The target was a Cupin 2 conserved barrel domain-containing protein from Gammaproteobacteria.

Target sequence: MTRQNRTINLCVTLLFCAPYSLAASSGQREVVLNNADVEVVRLTYPAGTESGMHTHTYDNRVVYFIKGGTLILIPEDSRKPSTKLLATDGQTLFLPATTHNVRNIGKMEVVILETELK

Starting nanobody, numbered sequentially along the chain: QVQLVESGGGLVQPGGSLRLSCAASGFLISNAVMGWYRQAPGKQRELVARFIPDDPSNYADSVKGRFTISGDNAKNTVYLQMNSLKPEDTAVYYCNAQIVRLNGYLDEEDYWGQGTQVTVSS

Computed backbone of the complex, before any changes:
């Protein structure tokens, strides 16, 4: 008779699924306002973190840099060039829909208020 | 005026090496994302290498360990050292500079060299 249920439940799974050390490489996304017209999110990128590949499906968005820094925008299509964005505090950009990964390659945290225009 | 001038292509035997150079003018390479792309006949252009400090995704899987991108800010020049060349590395190699202007929009300006042919054949 094995003790399969109990000890295996130890769920060594917990240890192997040990909490996202990979998540430590990801930035944070907090929805701060969402209504029929806009979705506003706060994005926080500690140094060396990234968003992961994601799609902005609305046609346009406005981003405001609460804390600026150096970001690389990496398009989904590897045939297309990456974009280095050197942003300062208080900078505002109007950006179209895209699919990309955003990486903080600077040494300081970047904080963005991003407003999707529905 | 932005210019990218590539050099160093040629014919080489399998297992050989080449060093490509891309001399840039009209901007500082430190302010751009510099990269090397290649296009084989009948195929889409693909990323080979890009110059982002300490980034393991700088290289296409097919060239990792064989190719090295580097930069010389003083000469405003980017290099691609290509070792252990294989027939499938045969392509036109392009230097690329992605330059961004921030004017309330993200104005991306792509600049490409004319390309340099690399042919790996017995």
């Amino acid at each position: 008779m094995t003790r399969q249920n109990r000890t295996i439940n130890l769920c060594v799974t917990l240890l192997f699924c040990a909490p996202y050390s990979l998540a430590a490489s990801s930035g944070q996304r907090e929805v701060v306002l969402n209504n029929a017209d806009v979705e506003v999110v706060r994005l926080t990128y500690p140094a060396g973190t990234e968003s992961g590949m994601h799609t902005h499906t609305y046609d346009n968005r406005v981003v405001y840099f609460i804390k600026g820094g150096t970001l690389i925008l990496i398009p989904e299509d590897s045939r297309k060039p990456s974009t280095k964005l050197l942003a300062t505090d208080g900078q505002t950009l109007f950006l179209p829909a895209t699919t990309h990964n955003v990486r903080n390659i600077g040494k300081m945290e970047v904080v963005i208020l991003e407003t999707e225009l529905k | 005026q932005v210019q990218l001038v590539e050099s160093g292509g040629g014919l080489v035997q399998p297992g050989g090496s080449l060093r490509l150079s891309c001399a840039a003018s009209g901007f500082l390479i430190s302010n751009a994302v510099m990269g090397w792309y290649r296009q084989a006949p009948g195929k889409q252009r693909e990323l080979v290498a890009r110059f982002i400090p300490d980034d393991p995704s700088n290289y296409a899987d097919s060239v990792k360990g064989r190719f090295t991108i580097s930069g010389d800010n003083a000469k405003n020049t980017v290099y691609l050292q290509m070792n252990s060349l294989k027939p499938e590395d045969t392509a036109v190699y392009y230097c690329n500079a992605q330059i961004v202007r921030l004017n309330g929009y993200l104005d991306e300006e792509d600049y490409w060299g004319q390309g340099t042919q690399v042919t790996v054949s017995s």

All structures and binding outcomes here were predicted by computation, and none came from an assay.

## Round 1: V33Y

Val33, in the binder's CDR1, rested against target Ser82, Thr83 and Lys84. With V33Y present, the binder's predicted hold on the target loosened greatly, and the substitution was dropped. The complex could not be modelled reliably. A tyrosine ring may have been too bulky so close to the target strand.

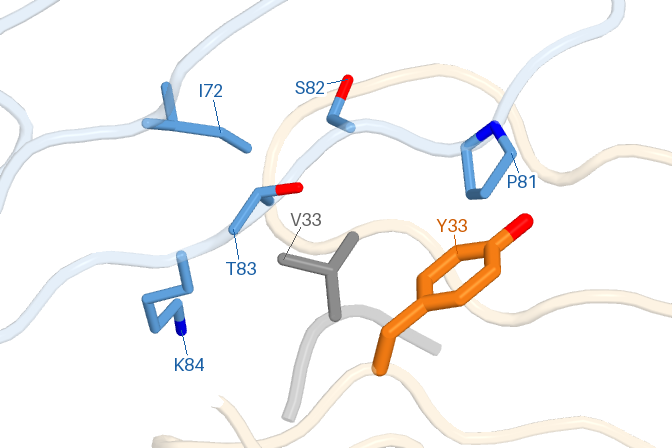
V33Y near target Ser82, Thr83 and Lys84, with the old side chain gray, the new one orange and target residues blue. Here and below, any dashes link polar atoms that lie close in one sampled model; only those that persist from model to model count as bonds in the text.

## Round 2: S57N

Ser57, in CDR2, made no consistent contact with the target. The model suggested that S57N left affinity about where it was, so serine stayed. Asparagine found no lasting partner either, which probably explained the indifference.

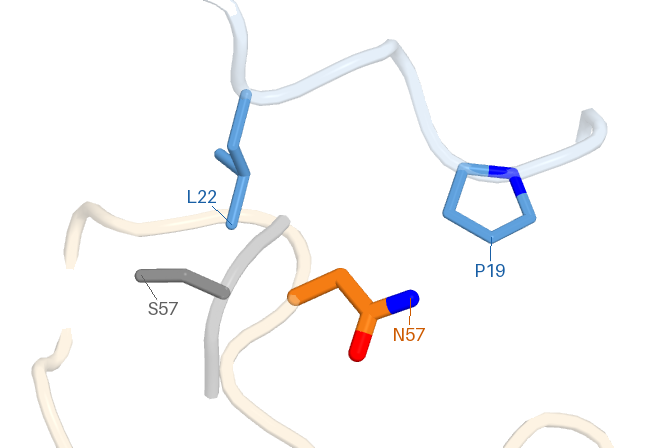
S57N near target Pro19 and Leu22, with the old binder overlaid on the new pose.

## Round 3: A32G

Ala32, in CDR1, only grazed target Lys84. Predicted binding under A32G was preserved, and the starting design remained the best so far. Glycine brushed the same lysine, suggesting that the methyl group had contributed little.

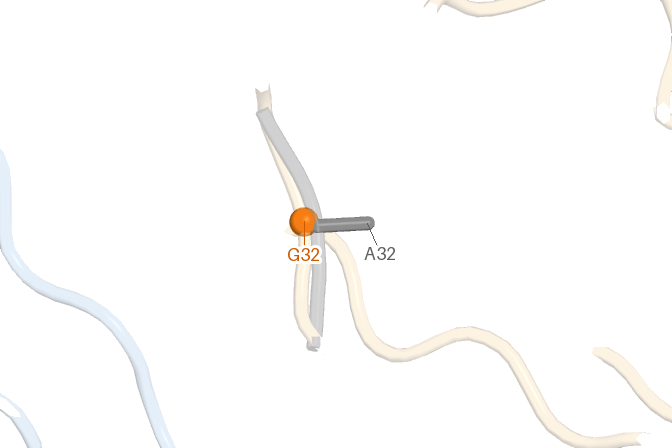
A32G, with the old binder overlaid on the new pose and no target residue near enough to draw.

## Round 4: Y105G

Tyr105, in CDR3, lay against target Phe94. Computed binding strength for Y105G seemed far lower than for the best design so far, and it was discarded. No dependable pose emerged. Glycine removed an aromatic contact and may also have loosened the loop where binder Gly104 hydrogen-bonded to the Phe94 backbone.

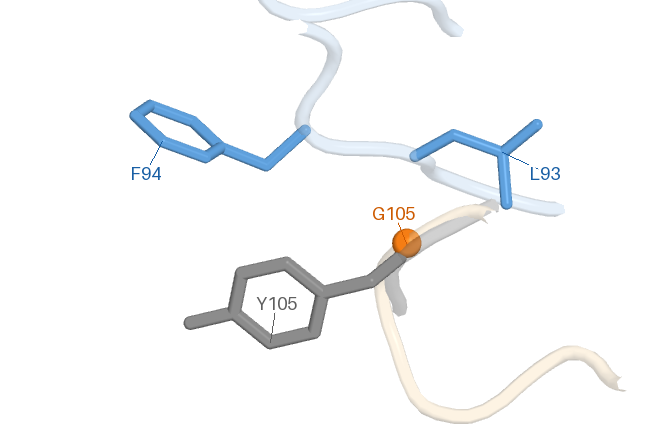
Y105G beside target Leu93 and Phe94.

## Round 5: R50K

Arg50, in CDR2, hydrogen-bonded to target Ser82. The takeaway for R50K was that predicted binding improved greatly, making it the best design so far.

Lysine kept that bond and added hydrogen bonds to the backbone of target Ser78 and Lys80. Its compact ammonium group probably fitted among this loop's oxygens better than arginine's broad, flat tip. Meanwhile, binder Val33 traded contact with target Thr83 for Ile72.

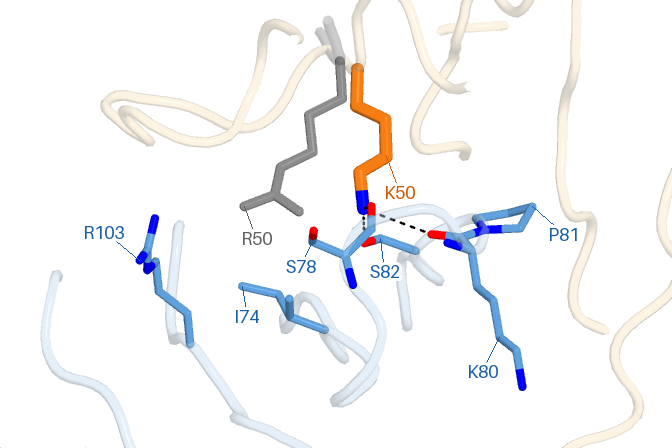
R50K beside target Ser78, Lys80, Pro81 and Ser82.

## Round 6: Y105V

Binder Tyr105 still leaned on target Phe94. The Y105V variant showed reduced predicted binding and was not kept. Valine only skimmed target Leu93 and Phe94, and was probably too short to replace the ring. A new backbone hydrogen bond between binder Asp54 and target Arg103 did not make up the difference.

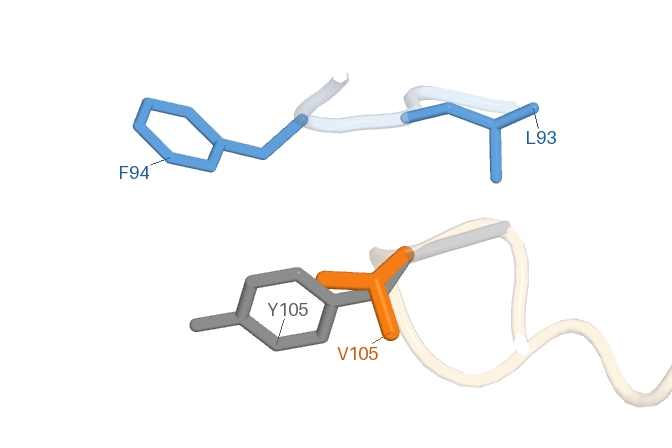
Y105V beside target Leu93 and Phe94.

## Round 7: Q98Y/Y105L

In CDR3, Gln98 touched target Pro81 and hydrogen-bonded to Thr83, while Tyr105 met target Phe94. With Q98Y/Y105L present, the modelled hold loosened sharply, and both were rejected. The binder could not be placed with any certainty. Crowding at 98 or loss of the ring at 105 could have been responsible, and the pairing could not separate them.

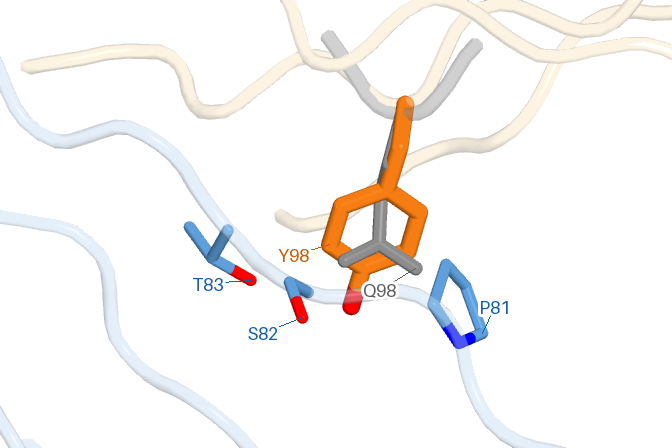
Q98Y beside target Pro81, Ser82 and Thr83.

## Round 8: A32G/Q98H

Binder Ala32 lightly touched target Lys84, and binder Gln98 contacted target Pro81 and Thr83. The model suggested that A32G/Q98H left affinity higher than before, and both joined Lys50 in the best design so far.

The Gly32 backbone hydrogen-bonded to Lys84. His98 retained the Pro81 contact and Thr83 hydrogen bond while also packing against Thr83. Neighbouring contacts shifted, including loss of the one between binder Tyr105 and target Phe94. Since A32G alone had been neutral earlier, histidine's small polar ring was the likelier contributor, though it was not tested alone.

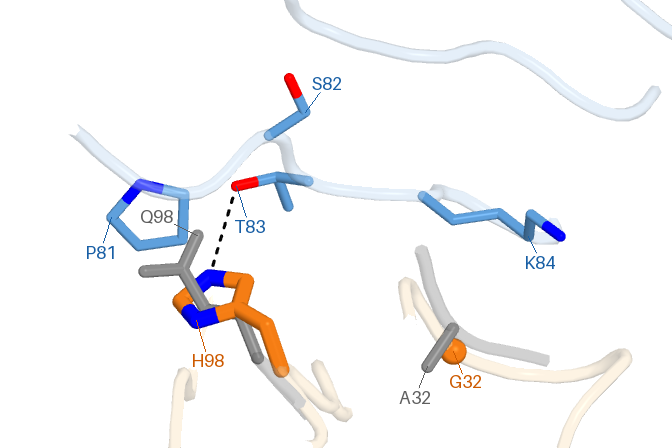
Q98H and A32G along target Pro81, Ser82, Thr83 and Lys84.

## Round 9: G32P/K50Y

Binder Gly32 hydrogen-bonded through its backbone to target Lys84, and binder Lys50 bonded to target Ser82. Predicted binding under G32P/K50Y was impaired, so neither was carried forward.

Both bonds disappeared, leaving Pro32 just grazing Lys84 and Tyr50 brushing target Ser78 and Ser82. Proline lacks a backbone NH, and tyrosine lacks lysine's charged tip, so either could have caused the decline.

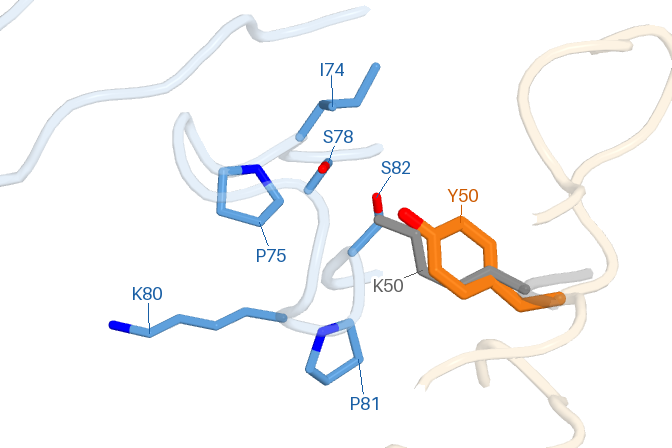
K50Y beside target Ser78, Lys80, Pro81 and Ser82.

## Round 10: V100A

Val100, in CDR3, sat against target Thr83 and Leu85. The computed binding strength of V100A seemed higher than that of the best design so far, which it replaced.

Alanine only lightly touched target Thr83, Lys84 and Leu85, while binder Tyr105 regained its contact with target Phe94. A smaller side chain may have let the loop settle more comfortably against the strands.

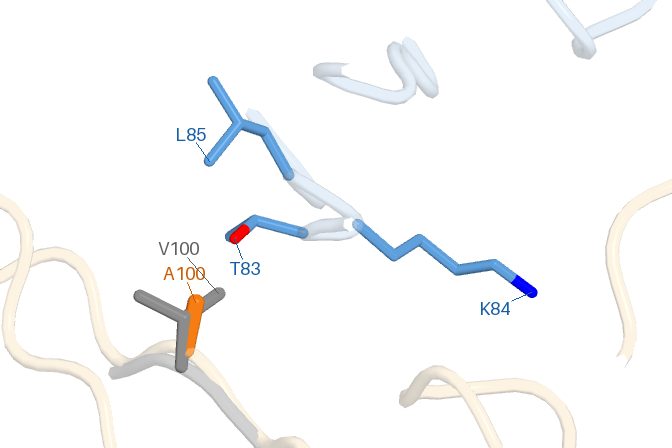
V100A facing target Thr83, Lys84 and Leu85.

## Round 11: L106H

Leu106, in CDR3, nestled against target Thr83, Leu85 and Leu95. The takeaway for L106H was a steep deterioration in predicted binding, so leucine stayed. Histidine touched the same residues, and contacts alone did not explain the loss. A rigid, polar ring may have suited this largely hydrophobic patch poorly.

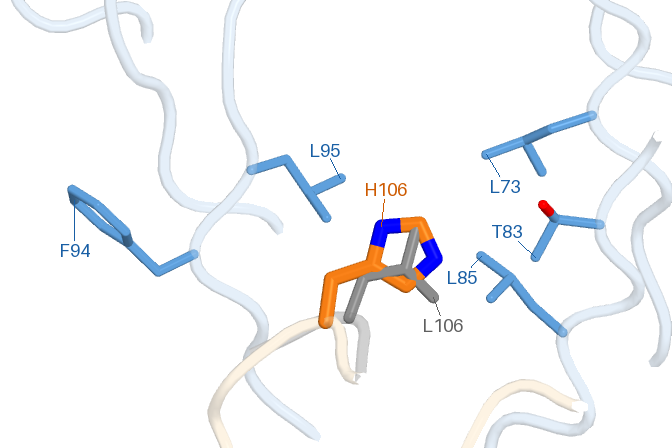
L106H among target Leu73, Thr83, Leu85 and Leu95.

## Round 12: G32A

Binder Gly32 held its backbone hydrogen bond to target Lys84. The G32A variant showed essentially unchanged predicted binding, and glycine was retained. Alanine made the same bond, and the binder's Asp54 backbone gained one to target Arg103. Glycine thus seemed dispensable, pointing again to His98 as the source of the gain in round 8.

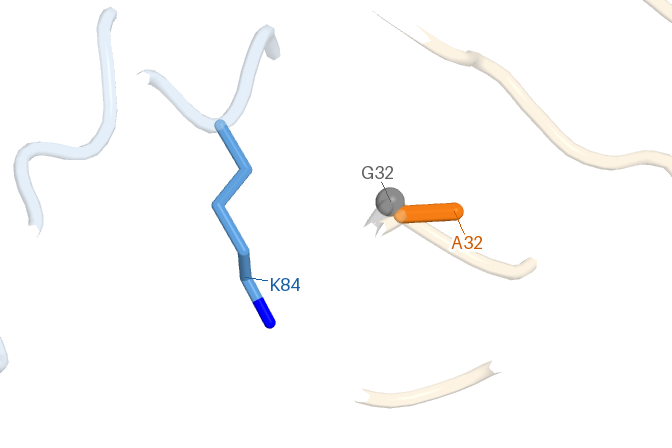
G32A beside target Lys84.

## Round 13: L106F

Binder Leu106 lay against target Thr83, Leu85 and Leu95. With L106F present, the predicted hold loosened greatly, and the variant was set aside.

Phenylalanine reached the same residues, but target Phe94 lost both its backbone hydrogen bond with binder Gly104 and its contact with binder Tyr105. The ring may have pushed the loop out of place. Together with histidine, it suggested that shape mattered here beyond hydrophobicity.

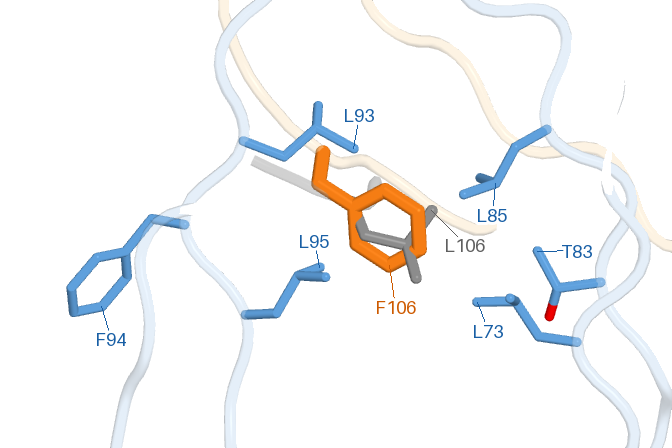
L106F among target Thr83, Leu85, Phe94 and Leu95.

## Round 14: L102Q/Y105W

In CDR3, Leu102 contacted target Ala87, Gln91 and Leu93, and Tyr105 rested on target Phe94. The model suggested that L102Q/Y105W left affinity lower than before, so both were dropped.

Gln102 lay against target Leu85 and Leu93 and hydrogen-bonded to Gln91 and the Leu86 backbone. Trp105 only skimmed target Leu93 and Phe94, and binder Ile52, Pro53 and Leu106 each lost a contact. The new hydrogen bonds apparently did not offset these losses, though neither substitution could be singled out.

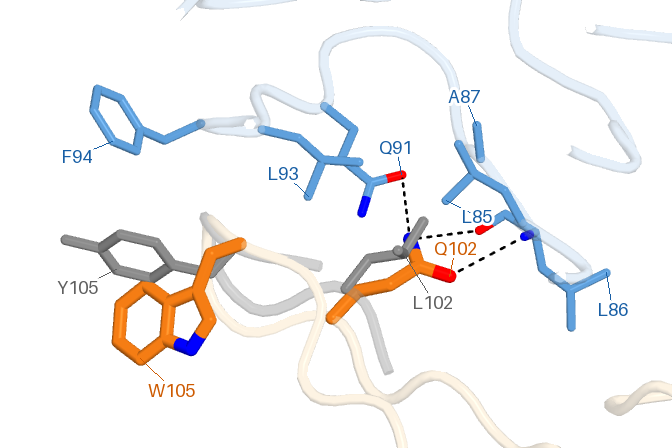
L102Q and Y105W near target Leu85, Leu86, Gln91, Leu93 and Phe94.

## Round 15: S57T

Binder Ser57 now sat just within reach of target Ile74 and Ser78. Predicted binding under S57T was preserved, and the substitution was not adopted. Threonine made firmer contact with Ser78, but the position seemed too peripheral for that to matter.

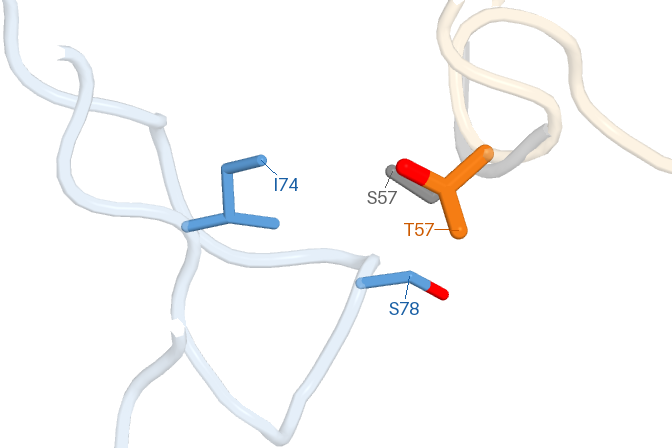
S57T beside target Ile74 and Ser78.

## Round 16: P53F

Pro53, in CDR2, hydrogen-bonded through its backbone to target Arg103. Computed binding strength for P53F seemed level with the best design so far, so proline stayed.

Phenylalanine lay against target Ile74 and Arg103 instead. The salt bridge from binder Asp55 to Arg103 disappeared, as did the contact from binder Ile52 to target Ser82. Gains and losses probably cancelled.

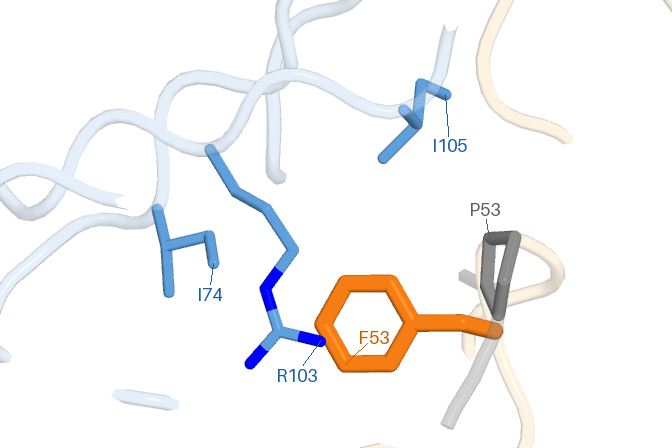
P53F near target Ile74, Arg103 and Ile105.

## Round 17: A100R

Binder Ala100 made only glancing contact with target Thr83, Lys84 and Leu85. The takeaway for A100R was that predicted binding deteriorated severely, and alanine was kept. The model found no trustworthy pose. A long, charged side chain probably lacked room where even valine had done less well than alanine.

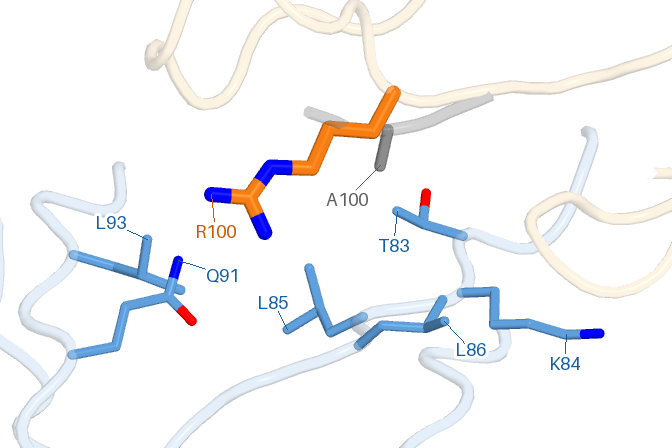
A100R near target Thr83, Lys84, Leu85 and Leu93.

## Round 18: L106M

Binder Leu106 still contacted target Thr83, Leu85 and Leu95. The L106M variant showed about the same predicted binding and was not taken forward. Methionine kept both target leucines and exchanged Thr83 for Leu73. Its flexible, nonpolar chain could presumably adapt where the two rings could not.

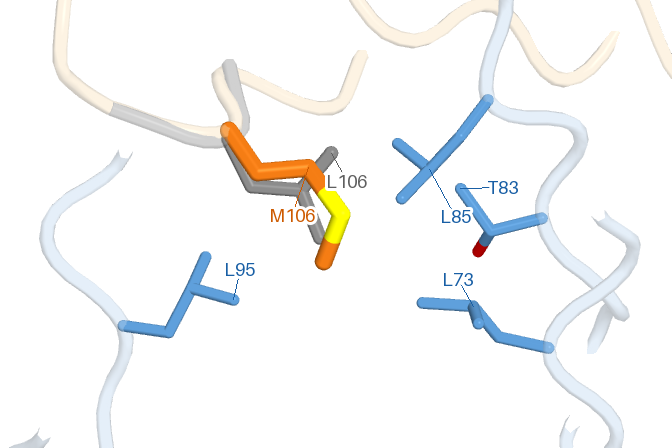
L106M among target Leu73, Thr83, Leu85 and Leu95.

## Round 19: D55W/H98V

Asp55, in CDR2, formed a salt bridge with target Arg103, while binder His98 touched target Pro81 and hydrogen-bonded to Thr83. With D55W/H98V present, the predicted hold loosened markedly, and the pair was rejected.

Trp55 spread across target Ala24, Gly48, Arg103 and Ile105, without the salt bridge. Val98 still touched Pro81 and Thr83 but lost the hydrogen bond. Contacts from binder Ile52 and Pro53 also vanished. Losing polar anchors was a plausible cause, with each substitution's share unknown.

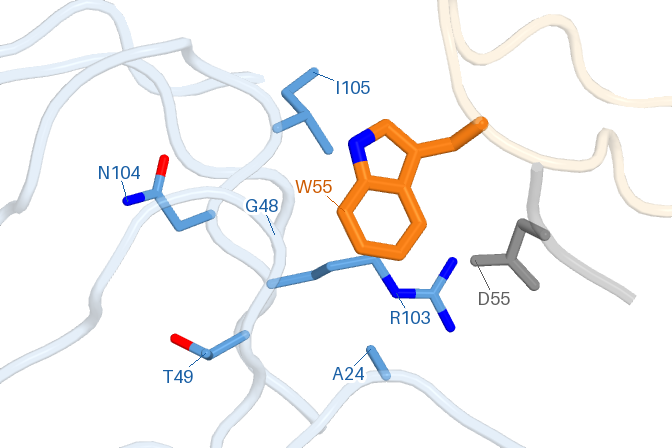
D55W near target Ala24, Gly48, Arg103 and Ile105, with the old binder overlaid on the new pose.

## What this target wants

The best design overall came from round 10 and carried A32G/R50K/Q98H/V100A. It had a confidently modelled interface and was predicted to bind far better than the start.

Final sequence: QVQLVESGGGLVQPGGSLRLSCAASGFLISNGVMGWYRQAPGKQRELVAKFIPDDPSNYADSVKGRFTISGDNAKNTVYLQMNSLKPEDTAVYYCNAHIARLNGYLDEEDYWGQGTQVTVSS

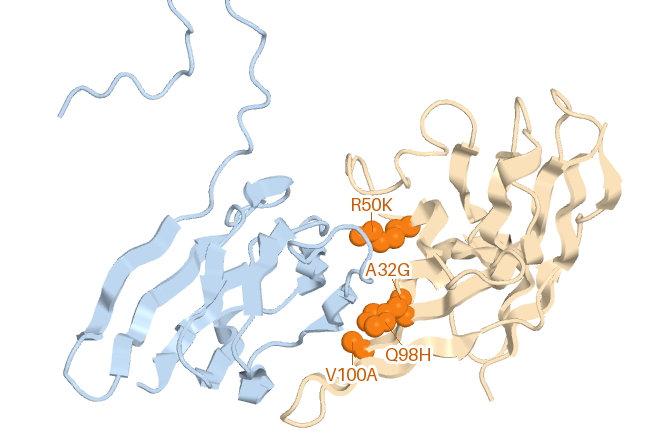
The final complex, with the target pale blue, the binder pale orange and side chains changed from the start as orange spheres.

The predictions favored a close fit along the target's Ser78 to Leu86 stretch. Lysine at binder position 50 hydrogen-bonded into the target loop, histidine at 98 combined packing with a hydrogen bond to target Thr83, and alanine suited the apparently tight space at 100. Binder Val33 lay along the same stretch, and either glycine or alanine at 32 allowed a backbone bond to target Lys84.

At the target's hydrophobic strand surface, the predictions favored leucine or methionine at binder position 106 and tyrosine at 105, beside the backbone bond from binder Gly104 to target Phe94. Binder Leu102 and the salt bridge from binder Asp55 to target Arg103 also supported the modelled interface, although neither position was varied alone and P53F lost that bridge without net cost. Binder position 57 tolerated the small polar residues tried.

The predictions argued against bulk at binder positions 33 and 100, rings at 106, and small replacements for Tyr105. Extra contacts did not reliably help, especially when existing ones were displaced.